# Interface mutations in a minibinder against a BYS1 domain protein

The target was a BYS1 domain protein from the fungal family Lindgomycetaceae. Its binding site was a face of β-strands and neighboring loops, with a hydrophobic center and a more polar rim.

Target sequence: MRLVAAISAIVAFSLASTAHAAFASVVNQCDTSVWITSTDSKTGPTTQIASTGIWSEALHFDPKTGIAITITTTKDGLWTAASTITYSYTINQASNLVYYDLDMKYGLNAAWTKGQLLVTTPYANCSSISWLHGVPPLDDRTQACQITDILLTLCAPE

Starting binder sequence: DDDLDDDERRAAKNFELLEAKFSQLVRMMKNGASPKEVEKTFKQFAPQLKDFPGKDHFIRIFSQLLRTYKKRNQ

Folding the sequences together gives this model.
């Protein structure tokens, strides 16, 4: 059951969490549910996040690959080549930097076109990523900031 | 659930409350509430979350959302 899975994730998060851990988070301001999967060298579980809901994980490092948080409009989207947002990060502890990026595979879906796809950090001097109506700008690039929370807001207000 | 002890059950209930409050704030933003109304509602929620594990994380996320929302409405 979804409540049991959420209970297990919350309890594990609360017990293992440090007060100062930085997080990668996704807030769903779209009108429909999305499905979120975090993948490093292994594929994590897929979680449904309803409209107005939030998903989070602690920032972590995988020595083999960057971290890809994939977001689809259907539960099986990763397996059916549905329109997929890839919200990626890599940390470099030695330089105290987090690199973050957005990408899209398999075309733009109408679900992503309301408002913007917006990645922000708490630091005003770090660049946000803004995809108005789900469309990457011409100068779309990986961004960097000191290690901190990174937040993707789906269908954020313009 | 009958597989959870009392501490796990309490944590799950607390997380459900946090999610509901967060969802209410996001819904207000989606429905065009003013930044002042949203911030006022958040300040009313914050004392209720005082002893909840994960409170600081939700506050950090909401602060980012509110900052962006305020910039849009300037």
């Amino acid at each position: 059951m979804r409540l049991v899975a959420a209970i297990s994730a919350i309890v594990a998060f609360s017990l293992a969490s440090t007060a100062h851990a930085a997080f990668a988070s996704v807030v769903n301001q779209c009108d429909t549910s999305v499905w979120i999967t975090s993948t490093d060298s292994k594929t994590g579980p897929t979680t449904q996040i309803a409209s107005t809901g939030i998903w989070s994980e602690a920032l972590h490092f995988d020595p083999k690959t960057g971290i890809a948080i994939t977001i689809t409009t259907t539960k099986d989207g990763l397996w059916t080549a549905a329109s997929t947002i890839t919200y990626s990060y890599t940390i470099n502890q030695a330089s105290n930097l987090v690199y973050y990026d957005l990408d899209m595979k398999y075309g733009l879906n109408a679900a992503w076109t309301k408002g913007q796809l917006l990645v922000t950090t708490p630091y005003a001097n770090c660049s946000s990523i803004s995809w108005l109506h789900g469309v990457p700008p011409l100068d779309d690039r990986t961004q960097a900031c000191q290690i901190t929370d990174i937040l993707l807001t789906l269908c954020a207000p313009e | 659930d009958d597989d959870l002890d009392d501490d796990e059950r309490r944590a799950a209930k607390n997380f459900e409350l946090l999610e509901a409050k967060f969802s209410q704030l996001v819904r207000m933003m989606k429905n065009g509430a003013s930044p002042k109304e949203v911030e006022k509602t958040f300040k009313q929620f914050a004392p209720q979350l005082k002893d909840f594990p994960g409170k600081d994380h939700f506050i950090r996320i909401f602060s980012q959302l509110l900052r962006t929302y305020k910039k849009r409405n300037q």

The 74-residue minibinder lay against this face with helices 1 and 3. All contacts and effects described here were computed from predicted structures, and none was measured. Each variant was built on and compared with the reference, the best design up to that point, and all mutations were in the binder.

## 1. Ser23Glu + Gln64Val

In helix 1, Ser23 hydrogen-bonded to target Thr52; in helix 3, Gln64 rested against target Thr121, Pro122 and Leu151. The pair was predicted to impair binding severely and was discarded. Glu23 lay against target Thr52 and Gly53 without the hydrogen bond, and the shorter Val64 touched target Thr120, Thr121 and Pro122 but no longer Leu151. Either loss could have contributed.

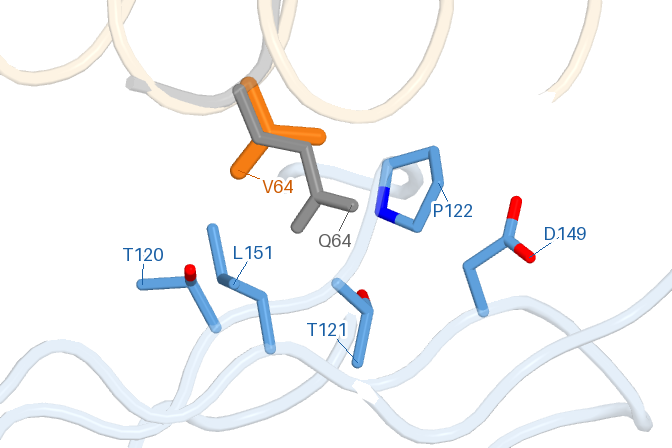
Gln64Val near target Thr120, Thr121, Pro122 and Leu151, with the old side chain gray, the new one orange and target residues blue. Dashes in these pictures mark polar contacts in a single prediction; the text follows the consensus of the predictions, so the two can differ.

## 2. Arg60Tyr + Gln64His

Arg60, in helix 3, formed a salt bridge with target Asp149 and a hydrogen bond to the target's Ala21 backbone. Gln64 contacted target Thr121, Pro122 and Leu151. This variant was expected to hurt badly and was dropped. It could not be placed reliably on the target, so no contacts explained the result.

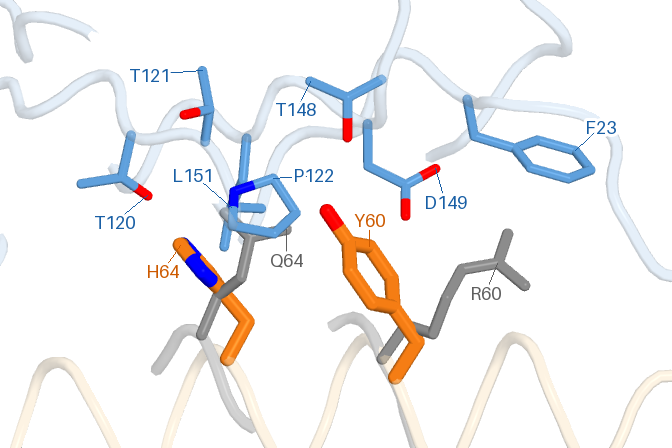
Arg60Tyr + Gln64His laid onto the earlier design's pose, near target Thr121, Pro122, Asp149 and Leu151.

## 3. Ile61Val

Ile61 projected from helix 3 onto target Ile54 and Leu151. Predicted binding was essentially unchanged, and isoleucine was retained. Val61 kept both partners, suggesting that a slightly smaller side chain with the same β-branched shape could cover this hydrophobic patch.

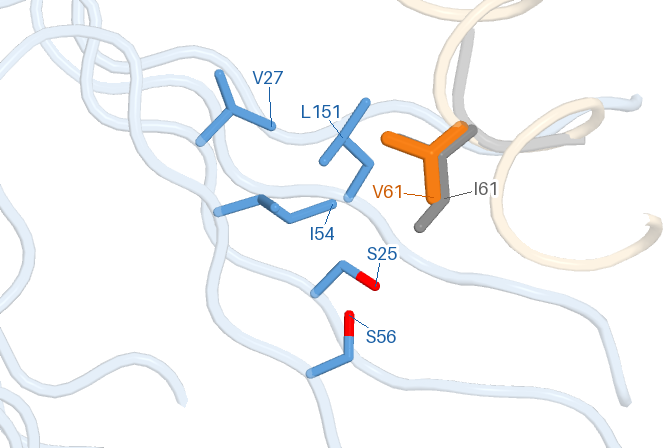
Ile61Val with target Val27, Ile54 and Leu151.

## 4. Glu8Lys + Leu65Gln

Glu8, in helix 1, grazed target Ile7, while Leu65, in helix 3, sat against target Val27 and Leu151. Together the mutations were predicted to diminish binding sharply, and neither was kept. No dependable binding pose emerged. Placing a polar amide against hydrophobic target residues was a plausible cause, although the charge reversal was not tested separately.

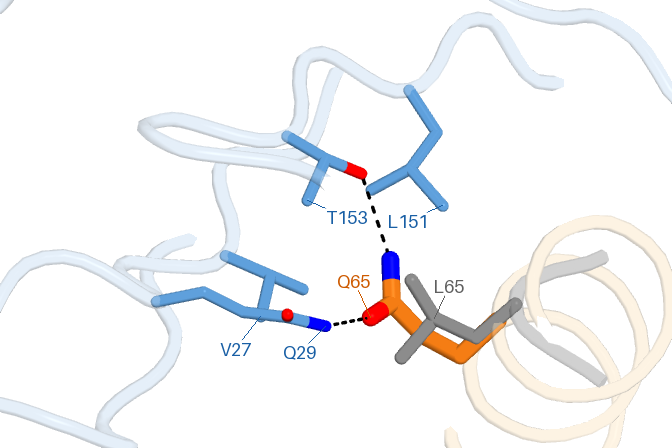
Leu65Gln with target Val27, Gln29, Leu151 and Thr153.

## 5. Arg27Ala + Arg67Lys

Arg27 in helix 1 lightly touched target Thr52, and Arg67 in helix 3 brushed target Pro122. The pair was expected neither to help nor to hurt, so the reference stood. Both replacements remained marginal, with Lys67 also skimming target Ala124, and binder Thr68 settled against target Leu118. Neither arginine appeared essential in this design.

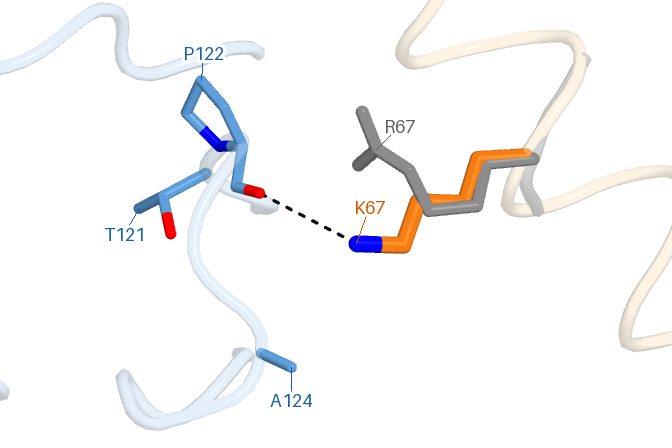
Arg67Lys beside target Thr121, Pro122 and Ala124.

## 6. Gly54Ala

Gly54 lay in the loop before helix 3 and had no consistent target contact. The mutation made no appreciable difference to predicted binding and was not adopted. Ala54 likewise found no partner, which probably explained the tolerance. Elsewhere, binder Arg67 gained a hydrogen bond to the backbone of target Thr121.

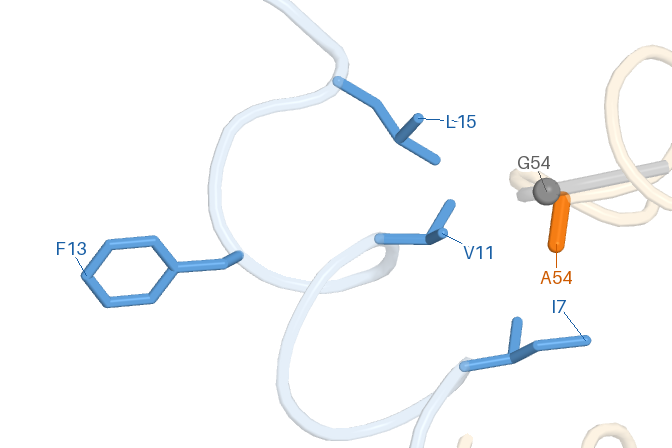
Gly54Ala with target Val11, Phe13 and Leu15.

## 7. Phe15Gln + Thr68Val

Phe15, in helix 1, made no lasting contact, and Thr68, in helix 3, only brushed target Leu118 and Thr120. The pair was predicted to improve binding and became the reference.

Gln15 contacted target Ala9, and Val68 packed against target Leu118. Binder Arg67 gained a hydrogen bond to the target's Thr121 backbone, while binder His57 lost its packing against target Ser56. Valine resembles threonine with a methyl in place of the hydroxyl, which probably suited the neighboring leucine, but the benefit could not be assigned to either mutation alone.

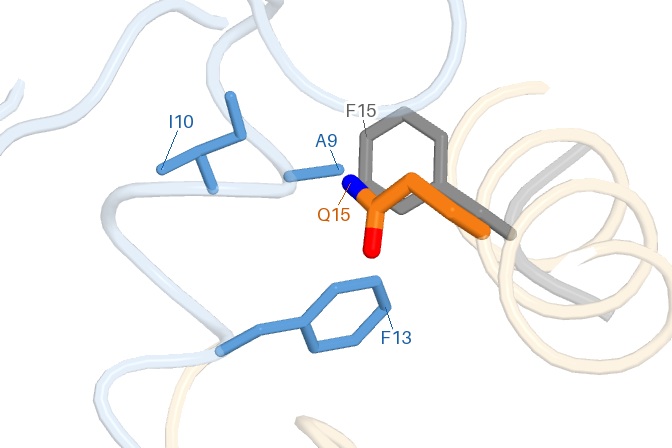
Phe15Gln with target Ala9, Ile10 and Phe13.

## 8. Phe58Trp

Phe58, in helix 3, had no stable partner on the target. Tryptophan was expected to hurt, and phenylalanine stayed. Although Trp58 reached target Ile54, the added contact did not account for the outcome. The larger ring may have disturbed packing within the binder or beside the hydrophobic center.

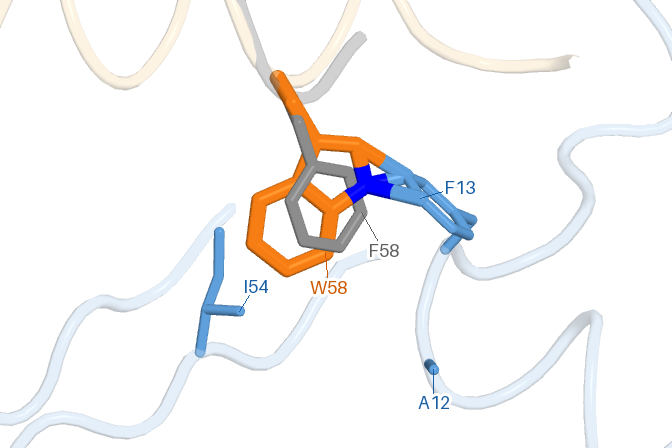
Phe58Trp near target Ala12, Phe13 and Ile54.

## 9. Glu8Arg + Ile61Met

Glu8 had no persistent contact in this reference, whereas Ile61 covered target Ile54 and Leu151. The variant was predicted to impair binding greatly and was rejected. Arg8 remained unengaged, the binder shifted, and Met61 met target Thr120, Thr121, Pro122 and Leu151, leaving Ile54. A long, flexible methionine may have anchored the helix less well than a β-branched residue, though an effect of Arg8 could not be excluded.

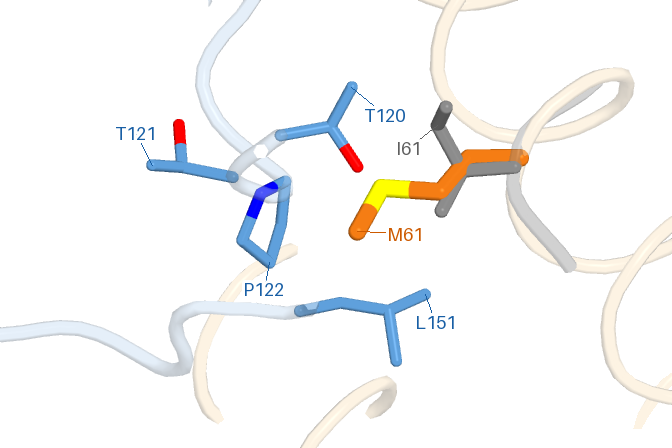
Ile61Met with target Thr120, Thr121, Pro122 and Leu151, the old binder laid onto the new pose.

## 10. Val26Asn

Val26, in helix 1, lay against target Gln29 and Thr52. Asparagine was predicted to diminish binding and was not carried forward. Asn26 kept both contacts and added hydrogen bonds to target Gln29 and the target's Thr52 backbone. These bonds perhaps failed to repay the cost of removing water from the amide.

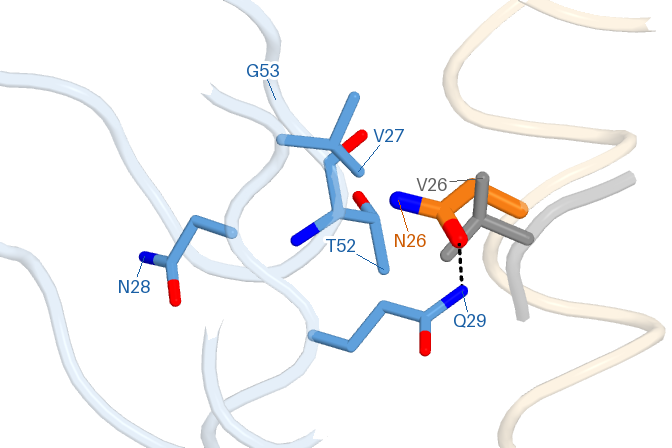
Val26Asn beside target Val27, Gln29 and Thr52.

## 11. Pro53Tyr + Arg60Ala

Loop residue Pro53 had no regular target contact. Arg60 packed and formed a salt bridge with target Asp149, and also bonded to the target's Ala21 backbone. The combination was expected to hurt considerably and was set aside. In a shifted pose, Tyr53 met target Val11 and Ala60 scarcely reached target Asp149. Losing a polar partner for that aspartate, altering the loop, or both may have been responsible.

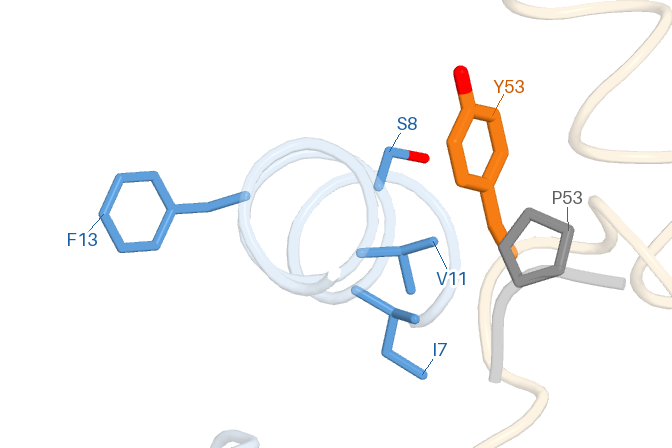
Pro53Tyr with target Ile7, Val11 and Phe13.

## 12. Ala12His + Ser23Leu

In helix 1, Ala12 had no sustained contact in this reference, and Ser23 hydrogen-bonded to target Thr52. These mutations were predicted to impair binding markedly, leaving the reference in place. The modelled pose was too uncertain to define contacts. A leucine side chain could not have supplied serine's hydrogen bond, but the added bulk at either position might also have mattered.

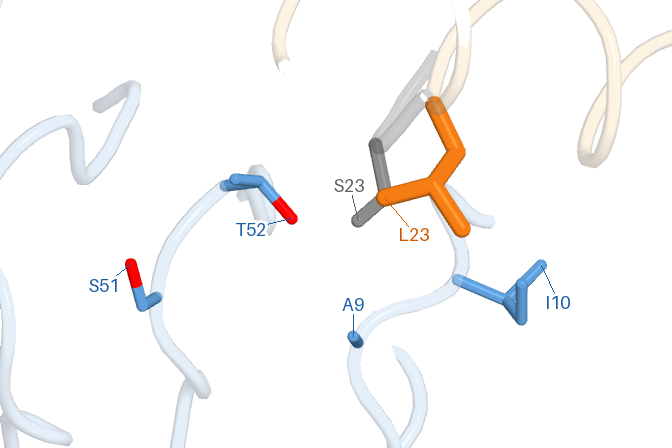
Ser23Leu near target Ala9, Ile10, Ser51 and Thr52.

## 13. Ser23Val + Arg60Ser

Ser23 bonded to target Thr52, while Arg60 engaged target Asp149 and the target's Ala21 backbone. Predicted binding stayed about level, and the variant was not adopted. Val23 only grazed target Thr52, Ser60 hydrogen-bonded to target Asp149, and binder Gln64 gained a bond to the backbone of target Thr121. The mutations could have been individually neutral or could have offset each other.

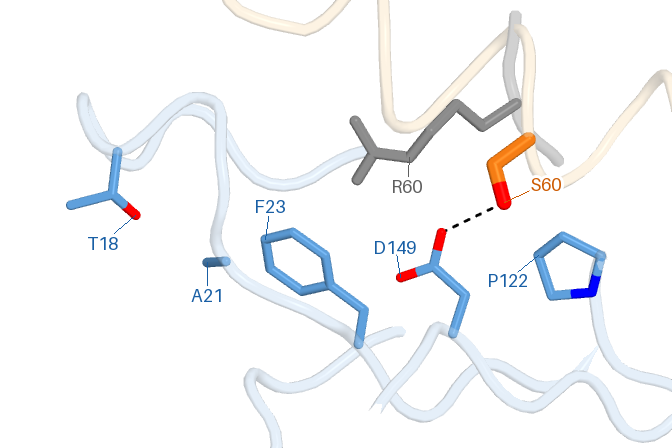
Arg60Ser with target Ala21, Phe23 and Asp149.

## 14. Pro53Leu

Pro53 sat in the loop without a consistent target partner. Leucine was expected to have little effect, so proline remained. Leu53 made no stable contact either, suggesting that this reference did not depend on the rigid proline ring.

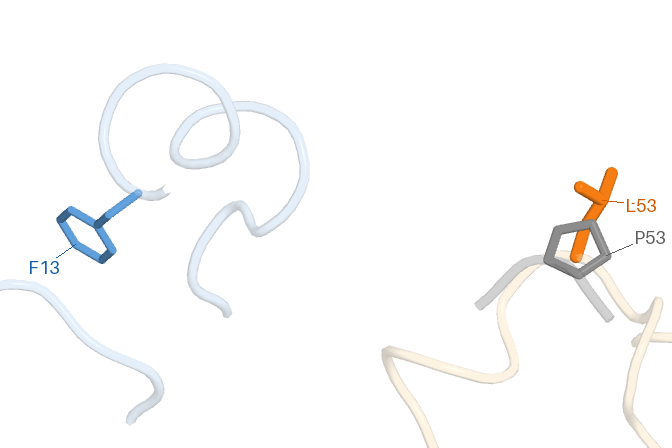
Pro53Leu with target Phe13.

## 15. Arg60Ser

Arg60 held its salt bridge to target Asp149 and its hydrogen bond to the target's Ala21 backbone. On its own, serine was predicted to boost binding, and it joined Gln15 and Val68 in the reference.

Ser60 hydrogen-bonded to target Asp149. Farther along helix 3, Gln64 gained packing against target Thr120 and a bond to the target's Thr121 backbone, and Val68 reached target Pro157, although Arg72 lost its contacts with target Glu158. The small side chain probably let the helix seat better while still giving the aspartate a partner. The result also implied that Ser23Val had cancelled this benefit in variant 13.

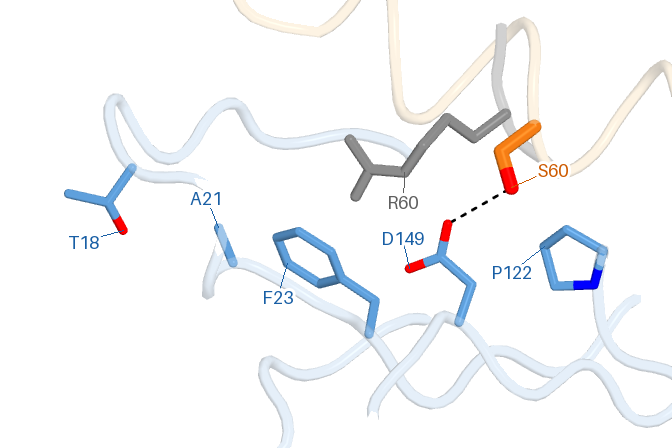
Arg60Ser among target Thr18, Ala21, Phe23, Pro122 and Asp149.

## 16. Gly54Phe

Gly54 now skimmed target Ser14 and Leu15. Phenylalanine was predicted to impair binding and was discarded. Phe54 packed against target Val11 and Phe23, and the pose moved. New contacts formed with target Ser25, Ser56 and Glu158, but binder Phe22 and His57 lost target Phe13, and binder Glu19 lost target Ala12. Unlike the small alanine tolerated earlier, the ring may have displaced this target loop.

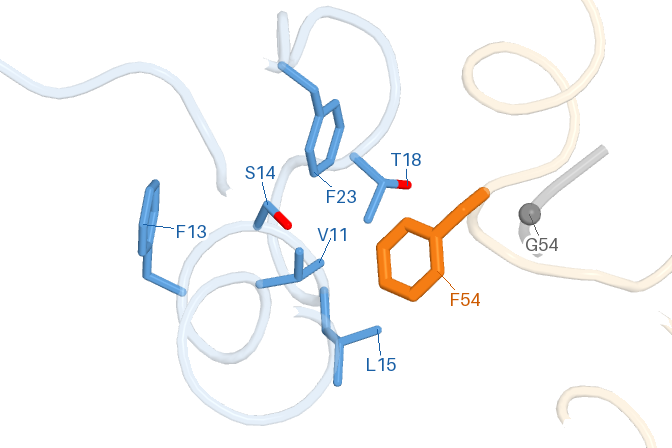
Gly54Phe with target Val11, Phe13, Ser14, Leu15 and Phe23.

## 17. Phe22Arg + Lys30Glu

In helix 1, Phe22 nestled against target Phe13, Val27 and Ile54. Lys30 touched target Gln29 and Thr52, bonded to that glutamine's backbone, and formed a salt bridge with target Asp31 near the like-charged target Lys114. The pair was expected to hurt severely and was rejected. No trustworthy pose was obtained. A charge in the hydrophobic center and a carboxylate facing target Asp31 were both plausible causes.

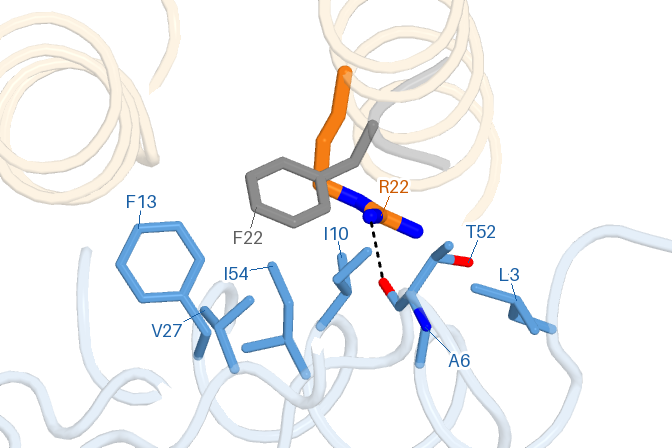
Phe22Arg with target Phe13, Val27, Thr52 and Ile54.

## 18. Pro53Thr + Ile61Leu

Pro53 now rested on target Leu15, and Ile61 contacted target Phe13, Ile54 and Leu151. The variant was predicted to diminish binding substantially and was dropped. The binder shifted, Thr53 lost contact, and Leu61 exchanged target Phe13 for Ser25. Binder Phe22 and His57 also parted from target Phe13, as did binder Glu19 from target Ala12. Alongside the valine and methionine variants, this suggested a preference for β-branching at position 61, though the loop mutation may have contributed.

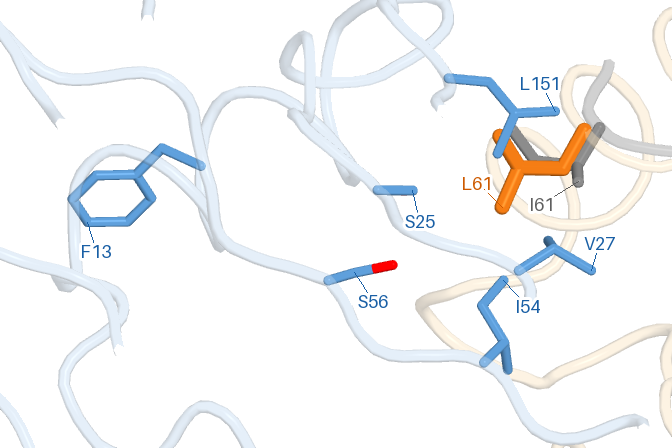
Ile61Leu with target Phe13, Ser25, Ile54 and Leu151.

## 19. Arg67Tyr + Arg72Trp

Toward the end of helix 3, Arg67 hydrogen-bonded to the backbone of target Thr121, and Arg72 lay on target Pro157. Replacing both was predicted to impair binding heavily, and the arginines were kept. Tyr67 had no lasting contact, while Trp72 spread across target Gln116, Leu118, Pro157 and Glu158. Distant contacts with target Ala12, Phe13 and Leu15 were lost. These losses, the missing backbone bond or the reduced positive charge may have outweighed the new packing.

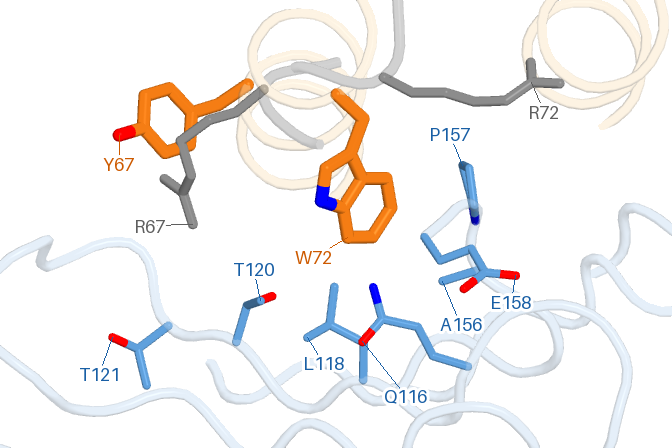
Arg67Tyr + Arg72Trp with target Gln116, Leu118, Thr121, Pro157 and Glu158.

## The final design and the target's preferences

The best design by predicted binding was variant 15, which differed from the start by Phe15Gln + Arg60Ser + Thr68Val and had a confidently modelled interface.

Final binder sequence: DDDLDDDERRAAKNQELLEAKFSQLVRMMKNGASPKEVEKTFKQFAPQLKDFPGKDHFISIFSQLLRVYKKRNQ

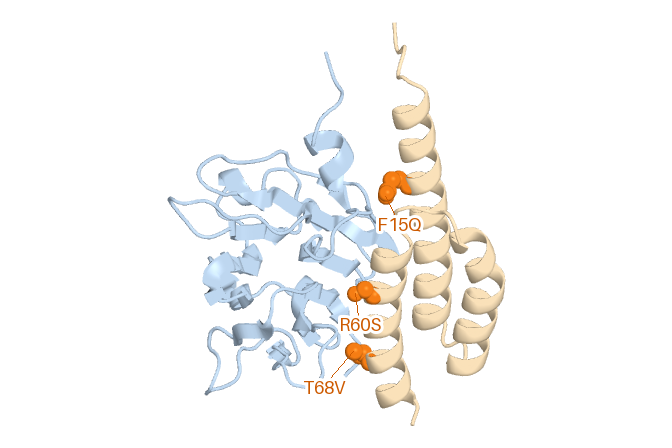
The whole final complex, with the target pale blue, the binder pale orange and the side chains that differ from the start as orange spheres.

The predictions favored a hydrophobic center in which binder Phe22, Ile61 and Leu65 covered target Val27, Ile54 and Leu151. Position 61 accepted β-branched isoleucine or valine. Variants carrying leucine or methionine there, arginine at 22 or glutamine at 65 fared poorly, although each included a second mutation. Beside this center, binder Gln15, Leu18, Phe22, His57, Phe58 and Ile61 gathered around target Phe13, and several unfavorable variants loosened that cluster. Gln15 was favored jointly with Val68, which offered a small nonpolar surface to target Leu118 and Pro157.

At the rim, the predictions favored small hydrogen-bonding side chains: Ser60 facing target Asp149 and, on less direct evidence, Ser23 facing target Thr52. Nonpolar valine suited binder position 26 better than asparagine. Paired mutations also supported keeping Lys30 for target Gln29 and Asp31, Arg67 for the target's Thr121 backbone, and Arg72 against target Pro157.

The predictions disfavored added aromatic bulk, most clearly phenylalanine at binder position 54 and tryptophan at 58. Both made new contacts yet diminished predicted binding, suggesting that this site favored side chains sized to preserve the fit of the two helices.